Target, bacterial propanediol dehydratase (possibly a single domain): MYVEQERPTVKIFFHEGPRSAALLRQIGFGLEEEGIPYEAVADSSEDEACGLAWNAARASQMEVGIGIDAGTVALHYAKLDRDRPLLKTAAASDSEEIRVIGTNAGRLVKKLPLKITESIVDKVVK

Starting antibody Fv, with each chain numbered sequentially: VH: QVQLQQSDAELVKPGASVKISCKASGYTFTELNMHWVKQKPEQGLEWIGYIYPRTGDTKYNEKFKGKATLTADKSSSTAYMQLNSLTSEDSAVYFCKMGSSGYWGQGTTLTVSS VL: DIVMTQSQKFMSTSLGNRVSVTCKASQNIRNRLAWFQQKPGQSPKTLIYSASYRNSGVPDRFTGSGSGTDFTLTINNVQSEDLAEYFCQQDRSLPITFGGGTKLEIK

Here is the predicted structure of the unmutated complex.
């Protein structure tokens, strides 16, 4: 018997910065509460959270990705248009709003209704 | 409170090896790359490389391949840098750094004396 | 490798003045630039990350600006504790590279 392939995860692509550990911890709490595995990778290939999130979604077998730049946390799904992430919030948002991005990533994987906050509602409506 | 505590200053002879430690506290050690930087007064700051403590994966500045070896011990939250075949050019202050723009350790002065 | 150039090696100023420290990248690094402050006898401290975001605890008299290849750290109302060397760093591409530093003296 040999070890199975790596399990599918939600991917988080992020610019390294002083707040990275705190942001990753809160997002991780949200994903863990939904029971969804995730993997975070430092990445500088894209300028903005939207592009990072889209690349992360495309790298994810679960087709869900999160991108983090200095100002923004974005949730993306591989089947959306690159320029239209599902959700965005400010990186300076309180820990509850940051955690909700992880929760909604998990809910997206499970095809459950997303949790709504003031900042998320304005970003989703199109 | 994030803290990176480095090992004490070293005085060594040419040709020797040294291992500098960096003990992390105040954050989850496995979540961020640990970077190492060399500082000499006339040459400024040089990035040596990083290690990702969760996996042990490393990236090195080509200049330091064969000179530096980076390792990490997850159980003690400690990163290590070994420097081999020391010469006077290796005399410098060495820093560990949490992420590319995070907290810096206090520095470890290495003196290579003939 | 991306070369980071700080053309001003030394700068001297008086308390209360405004100073600008410049940094130029040899190629487009977008906003992937950090500024560090190193006071005599101390380790570096992060002031600015991602070109313009102030690190926690850094006074608002420190501001970062620029993108692409040309970046500036501006220090308004210079204080005596601002005596330090200032370095820029890019993390757009490996290897990570630093500017040569700018030493600020207060007279």

All structures and binding outcomes described here were predicted computationally rather than measured.

## Variant 1

VH Glu31→His + VH Ser101→Thr improved predicted target engagement relative to the starting sequence. In CDR-H1, VH Glu31 had only grazed target Phe14, Ala21, Leu24 and Arg25, whereas histidine packed against target Leu24 and Tyr38 and hydrogen-bonded to the latter. Its polar aromatic ring plausibly suited this partly hydrophobic patch better than a carboxylate. In CDR-H3, threonine replaced a marginal serine contact with a hydrogen bond to the backbone of target Glu16. Elsewhere, VH Arg54 gained packing against target Glu39, and VH Met98 against target Ala21. This variant did not separate the two substitutions, and both were carried into the parent sequence.

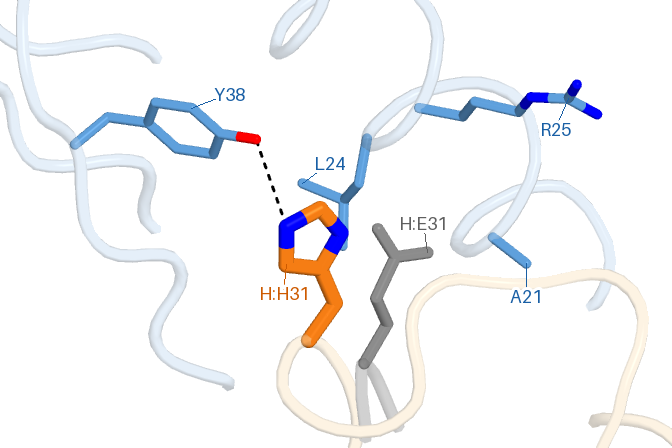
VH Glu31→His with target Ala21, Leu24, Arg25 and Tyr38, showing the old side chain in gray, the new one in orange and target residues in blue. Here and below, any dashes link polar atoms that lie close in one sampled model; the text follows the consensus of the predictions, so the two can differ.

## Variant 2

The predicted effect of VH Tyr52→Arg on binding was favorable. This CDR-H2 position faced a target strand, where tyrosine had hydrogen-bonded to the backbone of Ala40 and arginine bonded to that of Ala42. VL Arg92 also gained a salt bridge to target Asp47, while VH Asn33 lost its side-chain hydrogen bond to target Glu16. A long, cationic donor may have suited the exposed backbone and the nearby acidic target Glu39. The substitution was retained.

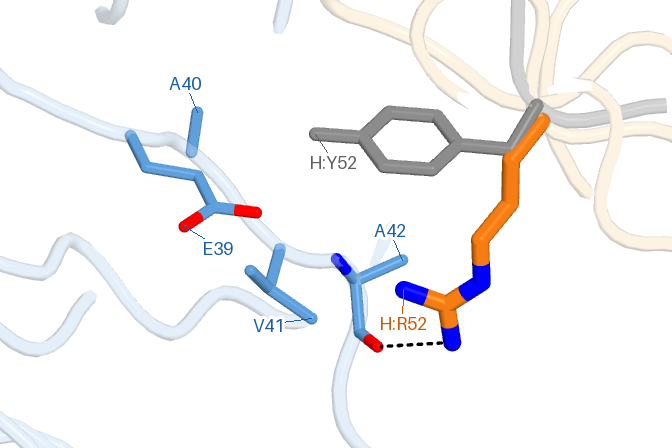
VH Tyr52→Arg with target Glu39, Ala40, Val41 and Ala42.

## Variant 3

For VH Arg52→Met + VL Tyr53→Trp, the predicted binding outlook was negative. Methionine, which has no side-chain hydrogen-bond donor, lost the bond to target Ala42 and made no stable contact. In CDR-L2, tryptophan packed against target Ala70 and Gly71 just as tyrosine had. VL Arg30 and VL Asp91 gained hydrogen bonds to target Ser45 and Ser44, respectively, but the salt bridge from VL Arg92 to target Asp47 disappeared. Removal of the VH arginine was the likelier cause, although it was not isolated. Neither substitution was kept.

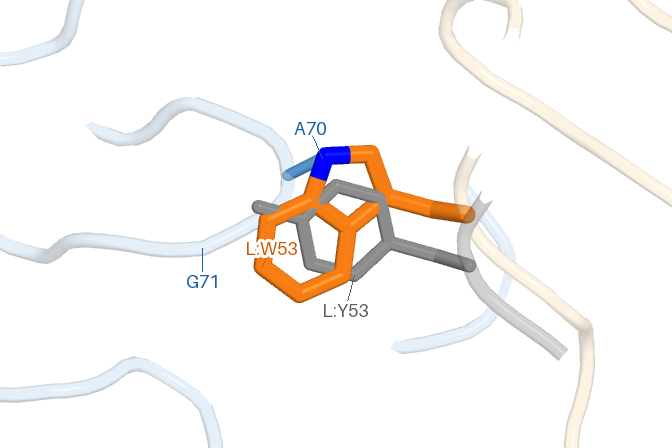
VL Tyr53→Trp with target Ala70 and Gly71.

## Variant 4

VH Asn33→Leu + VH Thr101→Ala left the antibody a weaker predicted binder. In CDR-H1, leucine preserved the backbone hydrogen bond and packing with target Glu16 and also reached target Ala42. Alanine, lacking the threonine hydroxyl, lost the bond to the target Glu16 backbone. New contacts from VH Gly26 to target Arg25 and from VH His31 to target Ala40 evidently did not compensate. Both substitutions removed polar groups beside an acidic target residue, and either could have been responsible. The parent sequence was unchanged.

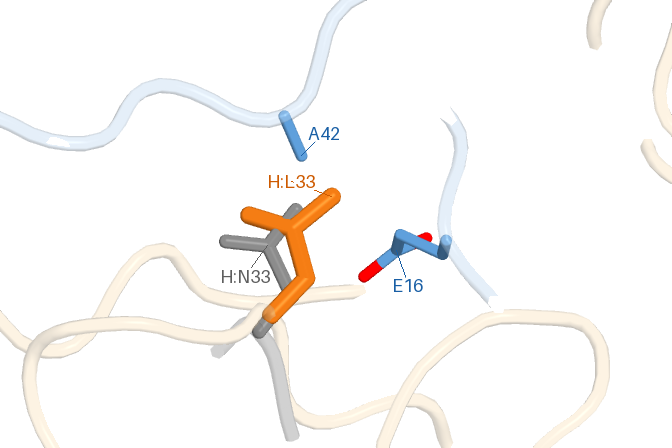
VH Asn33→Leu with target Glu16 and Ala42.

## Variant 5

VH Thr28→Ile + VH Asn33→His was assessed as a predicted gain. Within CDR-H1, threonine had made no stable target contact, and isoleucine only brushed target Tyr38. Histidine reproduced the backbone hydrogen bond and packing that asparagine had made with target Glu16. VH Arg52 gained a hydrogen bond to the backbone of target Ala40, while VL Arg92 lost its salt bridge to target Asp47. These small shifts did not clearly explain the improvement or assign it to either substitution. Both entered the parent sequence.

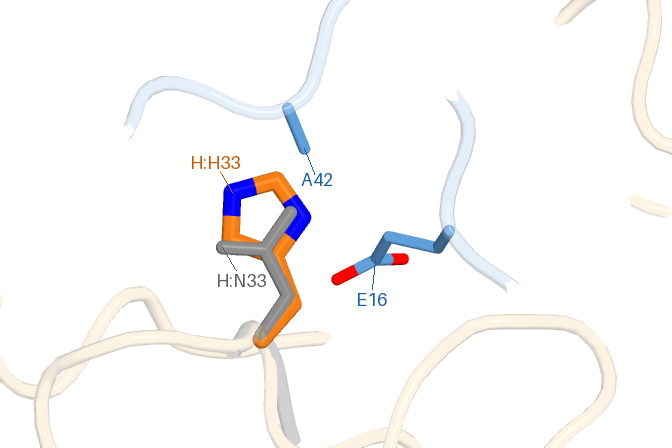
VH Asn33→His with target Glu16 and Ala42.

## Variant 6

With VL Arg30→Thr, predicted target engagement was comparable to that of the parent sequence. The CDR-L1 arginine had packed against target Asp47 and formed a salt bridge with it, and threonine preserved only the packing. VL Arg92 took over the salt bridge, which may have offset the loss. The substitution was not adopted.

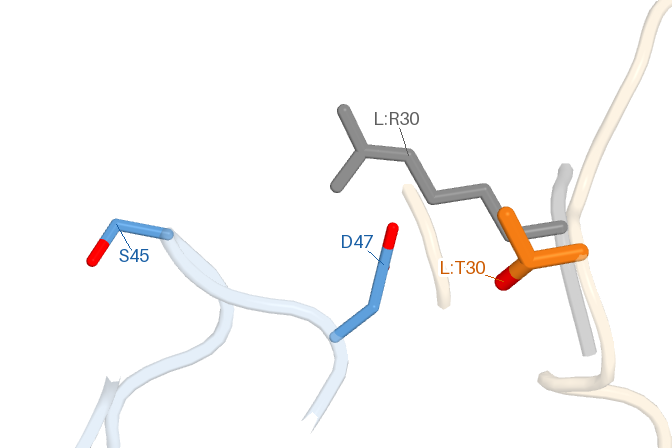
VL Arg30→Thr with target Ser45 and Asp47.

## Variant 7

The predicted effect of VH Leu32→Lys + VL Asp91→His on binding was strongly detrimental. VH Leu32, in CDR-H1, had packed against target Phe14, Ser20 and Ala21, while VL Asp91, in CDR-L3, had lain at the margin of target Glu16 and Ser44. The variant could not be placed reliably on the target, so its contacts were unknown. Burying a lysine charge in the largely nonpolar leucine site would be costly, but the VL change may also have contributed. Both were discarded.

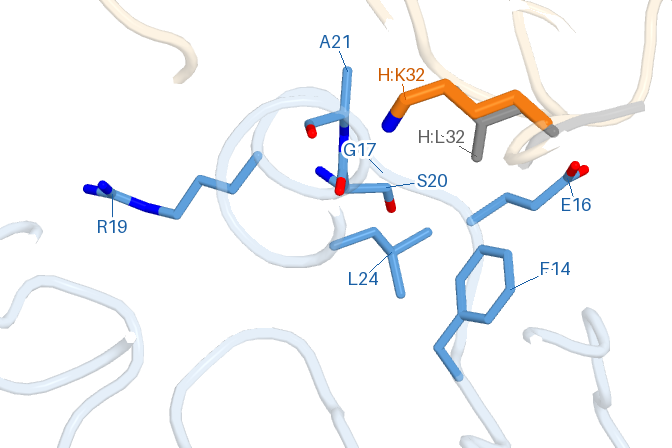
VH Leu32→Lys with target Phe14, Glu16, Gly17, Arg19, Ser20, Ala21 and Leu24, the variant superimposed on the pose of the parent sequence.

## Variant 8

The binding outlook for VL Ser50→Tyr was predicted to be negative. The CDR-L2 serine had made only slight contact with target Ala70. Tyrosine packed against target Ala70 and His15 and hydrogen-bonded to His15, but VL Arg32 lost its own bond to that histidine. The bulky ring may therefore have displaced a more useful interaction. Serine was retained.

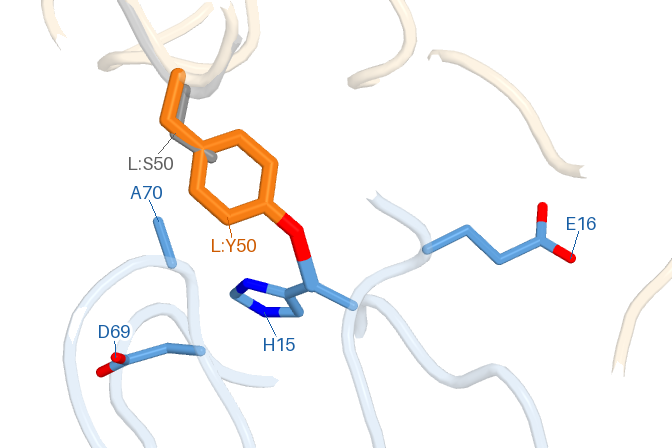
VL Ser50→Tyr with target His15, Glu16, Asp69 and Ala70.

## Variant 9

VL Arg30→Leu + VL Tyr53→Glu produced a much weaker predicted binder. Leucine still packed against target Asp47 but formed no salt bridge, and glutamate lost the tyrosine's packing against target Ala70 and Gly71. VH His33 gained a contact with target Ala42. Because threonine had been tolerated at VL position 30, suspicion fell on the glutamate, a poor substitute for a ring lying against small nonpolar residues. However, VL Arg92 did not take over the salt bridge here, so both changes may have mattered. Neither was kept.

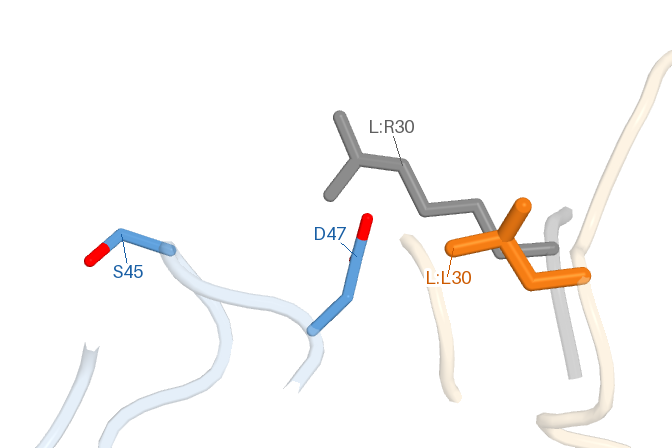
VL Arg30→Leu with target Ser45 and Asp47.

## Variant 10

VH His31→Asn + VL Tyr49→Lys was judged a large predicted loss. The antibody adopted a different pose, in which asparagine contacted target His15 and Glu16 instead of Leu24 and Tyr38. The framework residue VL Tyr49 had packed against target Pro18 and Ala70 and hydrogen-bonded to target Arg19, whereas lysine formed a salt bridge with target Glu48. Removing two rings from separate parts of the interface probably destabilized the original orientation, although their individual roles were unresolved. The parent sequence was retained.

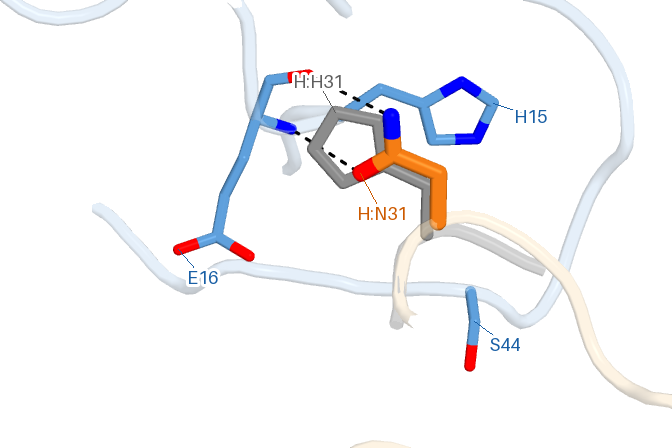
VH His31→Asn with target His15, Glu16 and Ser44, the parent antibody superimposed on the new pose.

## Variant 11

VH Gly99→Arg + VL Arg92→Lys sharply reduced predicted target engagement relative to the parent sequence. The CDR-H3 glycine had lightly contacted target Glu16, and the CDR-L3 arginine target Ser44. No dependable binding mode emerged for the variant. Despite its complementary charge, arginine may have been too large for the space beside target Glu16, though the more conservative VL change could not be excluded as a cause. Both were discarded.

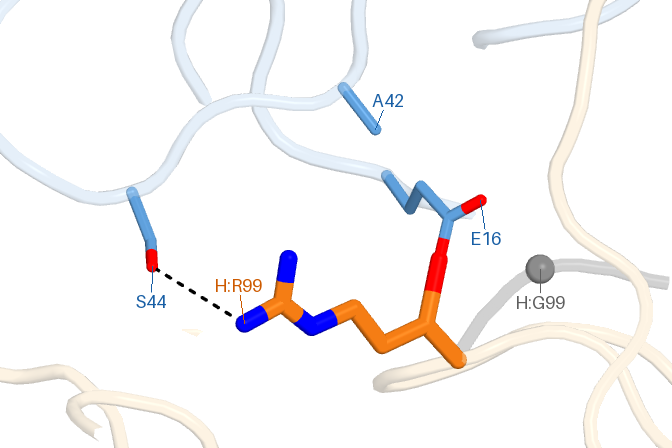
VH Gly99→Arg with target Glu16, Ala42 and Ser44.

## Variant 12

The predicted effect of VH Gly99→Ala on binding was neutral. The added methyl group turned a glancing contact with target Glu16 into packing, without evident benefit. Glycine was thus not essential here, consistent with a site that had room for a small side chain. The parent sequence kept glycine.

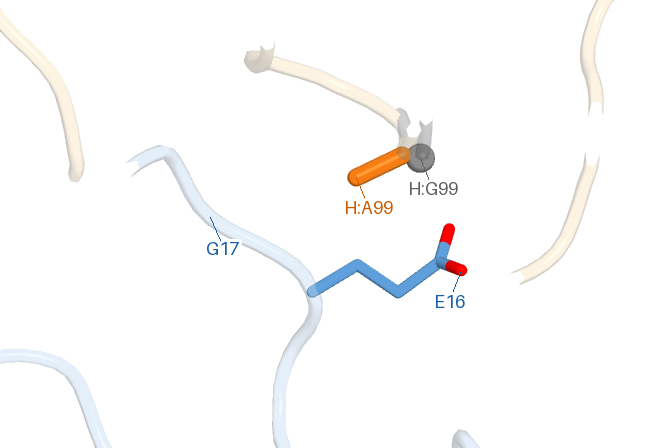
VH Gly99→Ala with target Glu16 and Gly17.

## Variant 13

For VL Arg32→Asp, the predicted binding outlook was strongly negative. The CDR-L1 arginine had packed against and hydrogen-bonded to target His15, whereas aspartate made no stable contact. The disruption extended to VH, where Arg52 lost its interactions with target Glu39 and Ala40 and Thr101 lost its bond to the target Glu16 backbone, although VH His33 gained a bond to Glu16. A short, anionic side chain probably failed to reach target His15 and may have been repelled by neighboring Glu16. Arginine was retained.

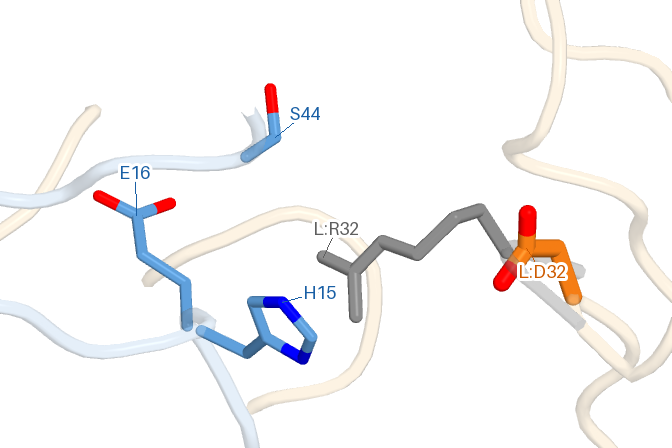
VL Arg32→Asp with target His15, Glu16 and Ser44.

## Variant 14

VH Arg54→Lys left the antibody a roughly equivalent predicted binder. At this CDR-H2 position, lysine preserved the packing against target Glu39 but not the salt bridge. That ion pair apparently contributed little, perhaps because the positive charge remained and VH Arg52 also engaged target Glu39. The substitution was not adopted.

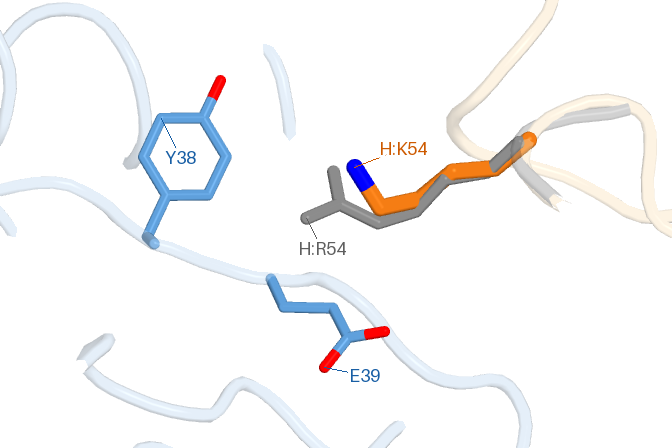
VH Arg54→Lys with target Tyr38 and Glu39.

## Variant 15

VH His31→Glu, a reversion to the starting residue, was assessed as a large predicted loss. Glutamate still packed against target Leu24 but lost both the packing and the hydrogen bond with target Tyr38. Contacts from VH Leu32 to target Ala21, VH Arg52 to target Ala40 and VL Arg32 to target His15 were also lost, with only a salt bridge from VL Arg92 to target Asp47 gained. This single substitution isolated the value of histidine and suggested that its hold on target Tyr38 helped seat both chains. Histidine was retained.

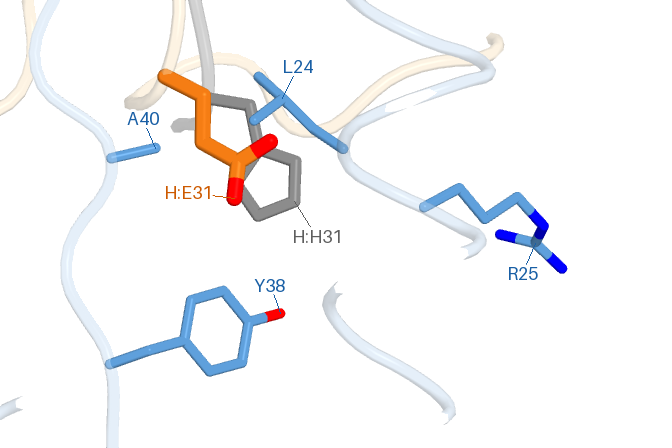
VH His31→Glu with target Leu24, Arg25, Tyr38 and Ala40.

## Final design and target preferences

The best design was variant 5, which carried VH Thr28→Ile + Glu31→His + Asn33→His + Tyr52→Arg + Ser101→Thr and an unchanged VL. It was predicted to bind far better than the starting antibody, with a confidently modelled interface.

Final sequence: VH: QVQLQQSDAELVKPGASVKISCKASGYIFTHLHMHWVKQKPEQGLEWIGYIRPRTGDTKYNEKFKGKATLTADKSSSTAYMQLNSLTSEDSAVYFCKMGSTGYWGQGTTLTVSS VL: DIVMTQSQKFMSTSLGNRVSVTCKASQNIRNRLAWFQQKPGQSPKTLIYSASYRNSGVPDRFTGSGSGTDFTLTINNVQSEDLAEYFCQQDRSLPITFGGGTKLEIK

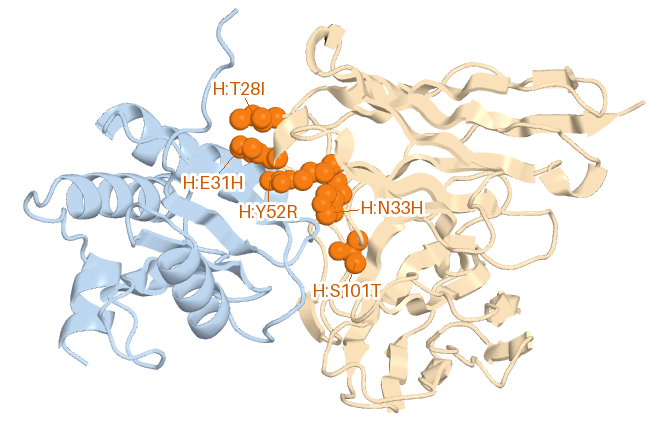
The final complex, with the target in pale blue, the antibody in pale orange and side chains differing from the starting sequence as orange spheres.

The predictions favored a binder that surrounded target Glu16 with hydrogen-bonding groups, supplied here by the backbones of VH His33 and Ser100 and by VH His35 and Thr101. Single substitutions gave the clearest support to three positions: histidine at VH 31 against target Leu24 and Tyr38, arginine at VH 52 beside target Glu39 and Ala40, and arginine at VL 32 against target His15. Paired substitutions more tentatively favored a hydrophobic residue at VH 32 against target Phe14 and Ala21, and aromatic residues at VL 49 and 53 over target Pro18, Ala70 and Gly71. VL 30 tolerated threonine, VH 54 lysine and VH 99 alanine.

The predictions disfavored acidic residues at VH 31 and VL 32, and tyrosine at VL 50. With less certainty, they also disfavored charges at the nonpolar packing sites, a large side chain at VH 99, and the removal of hydrogen-bond donors at VH 52 and 101.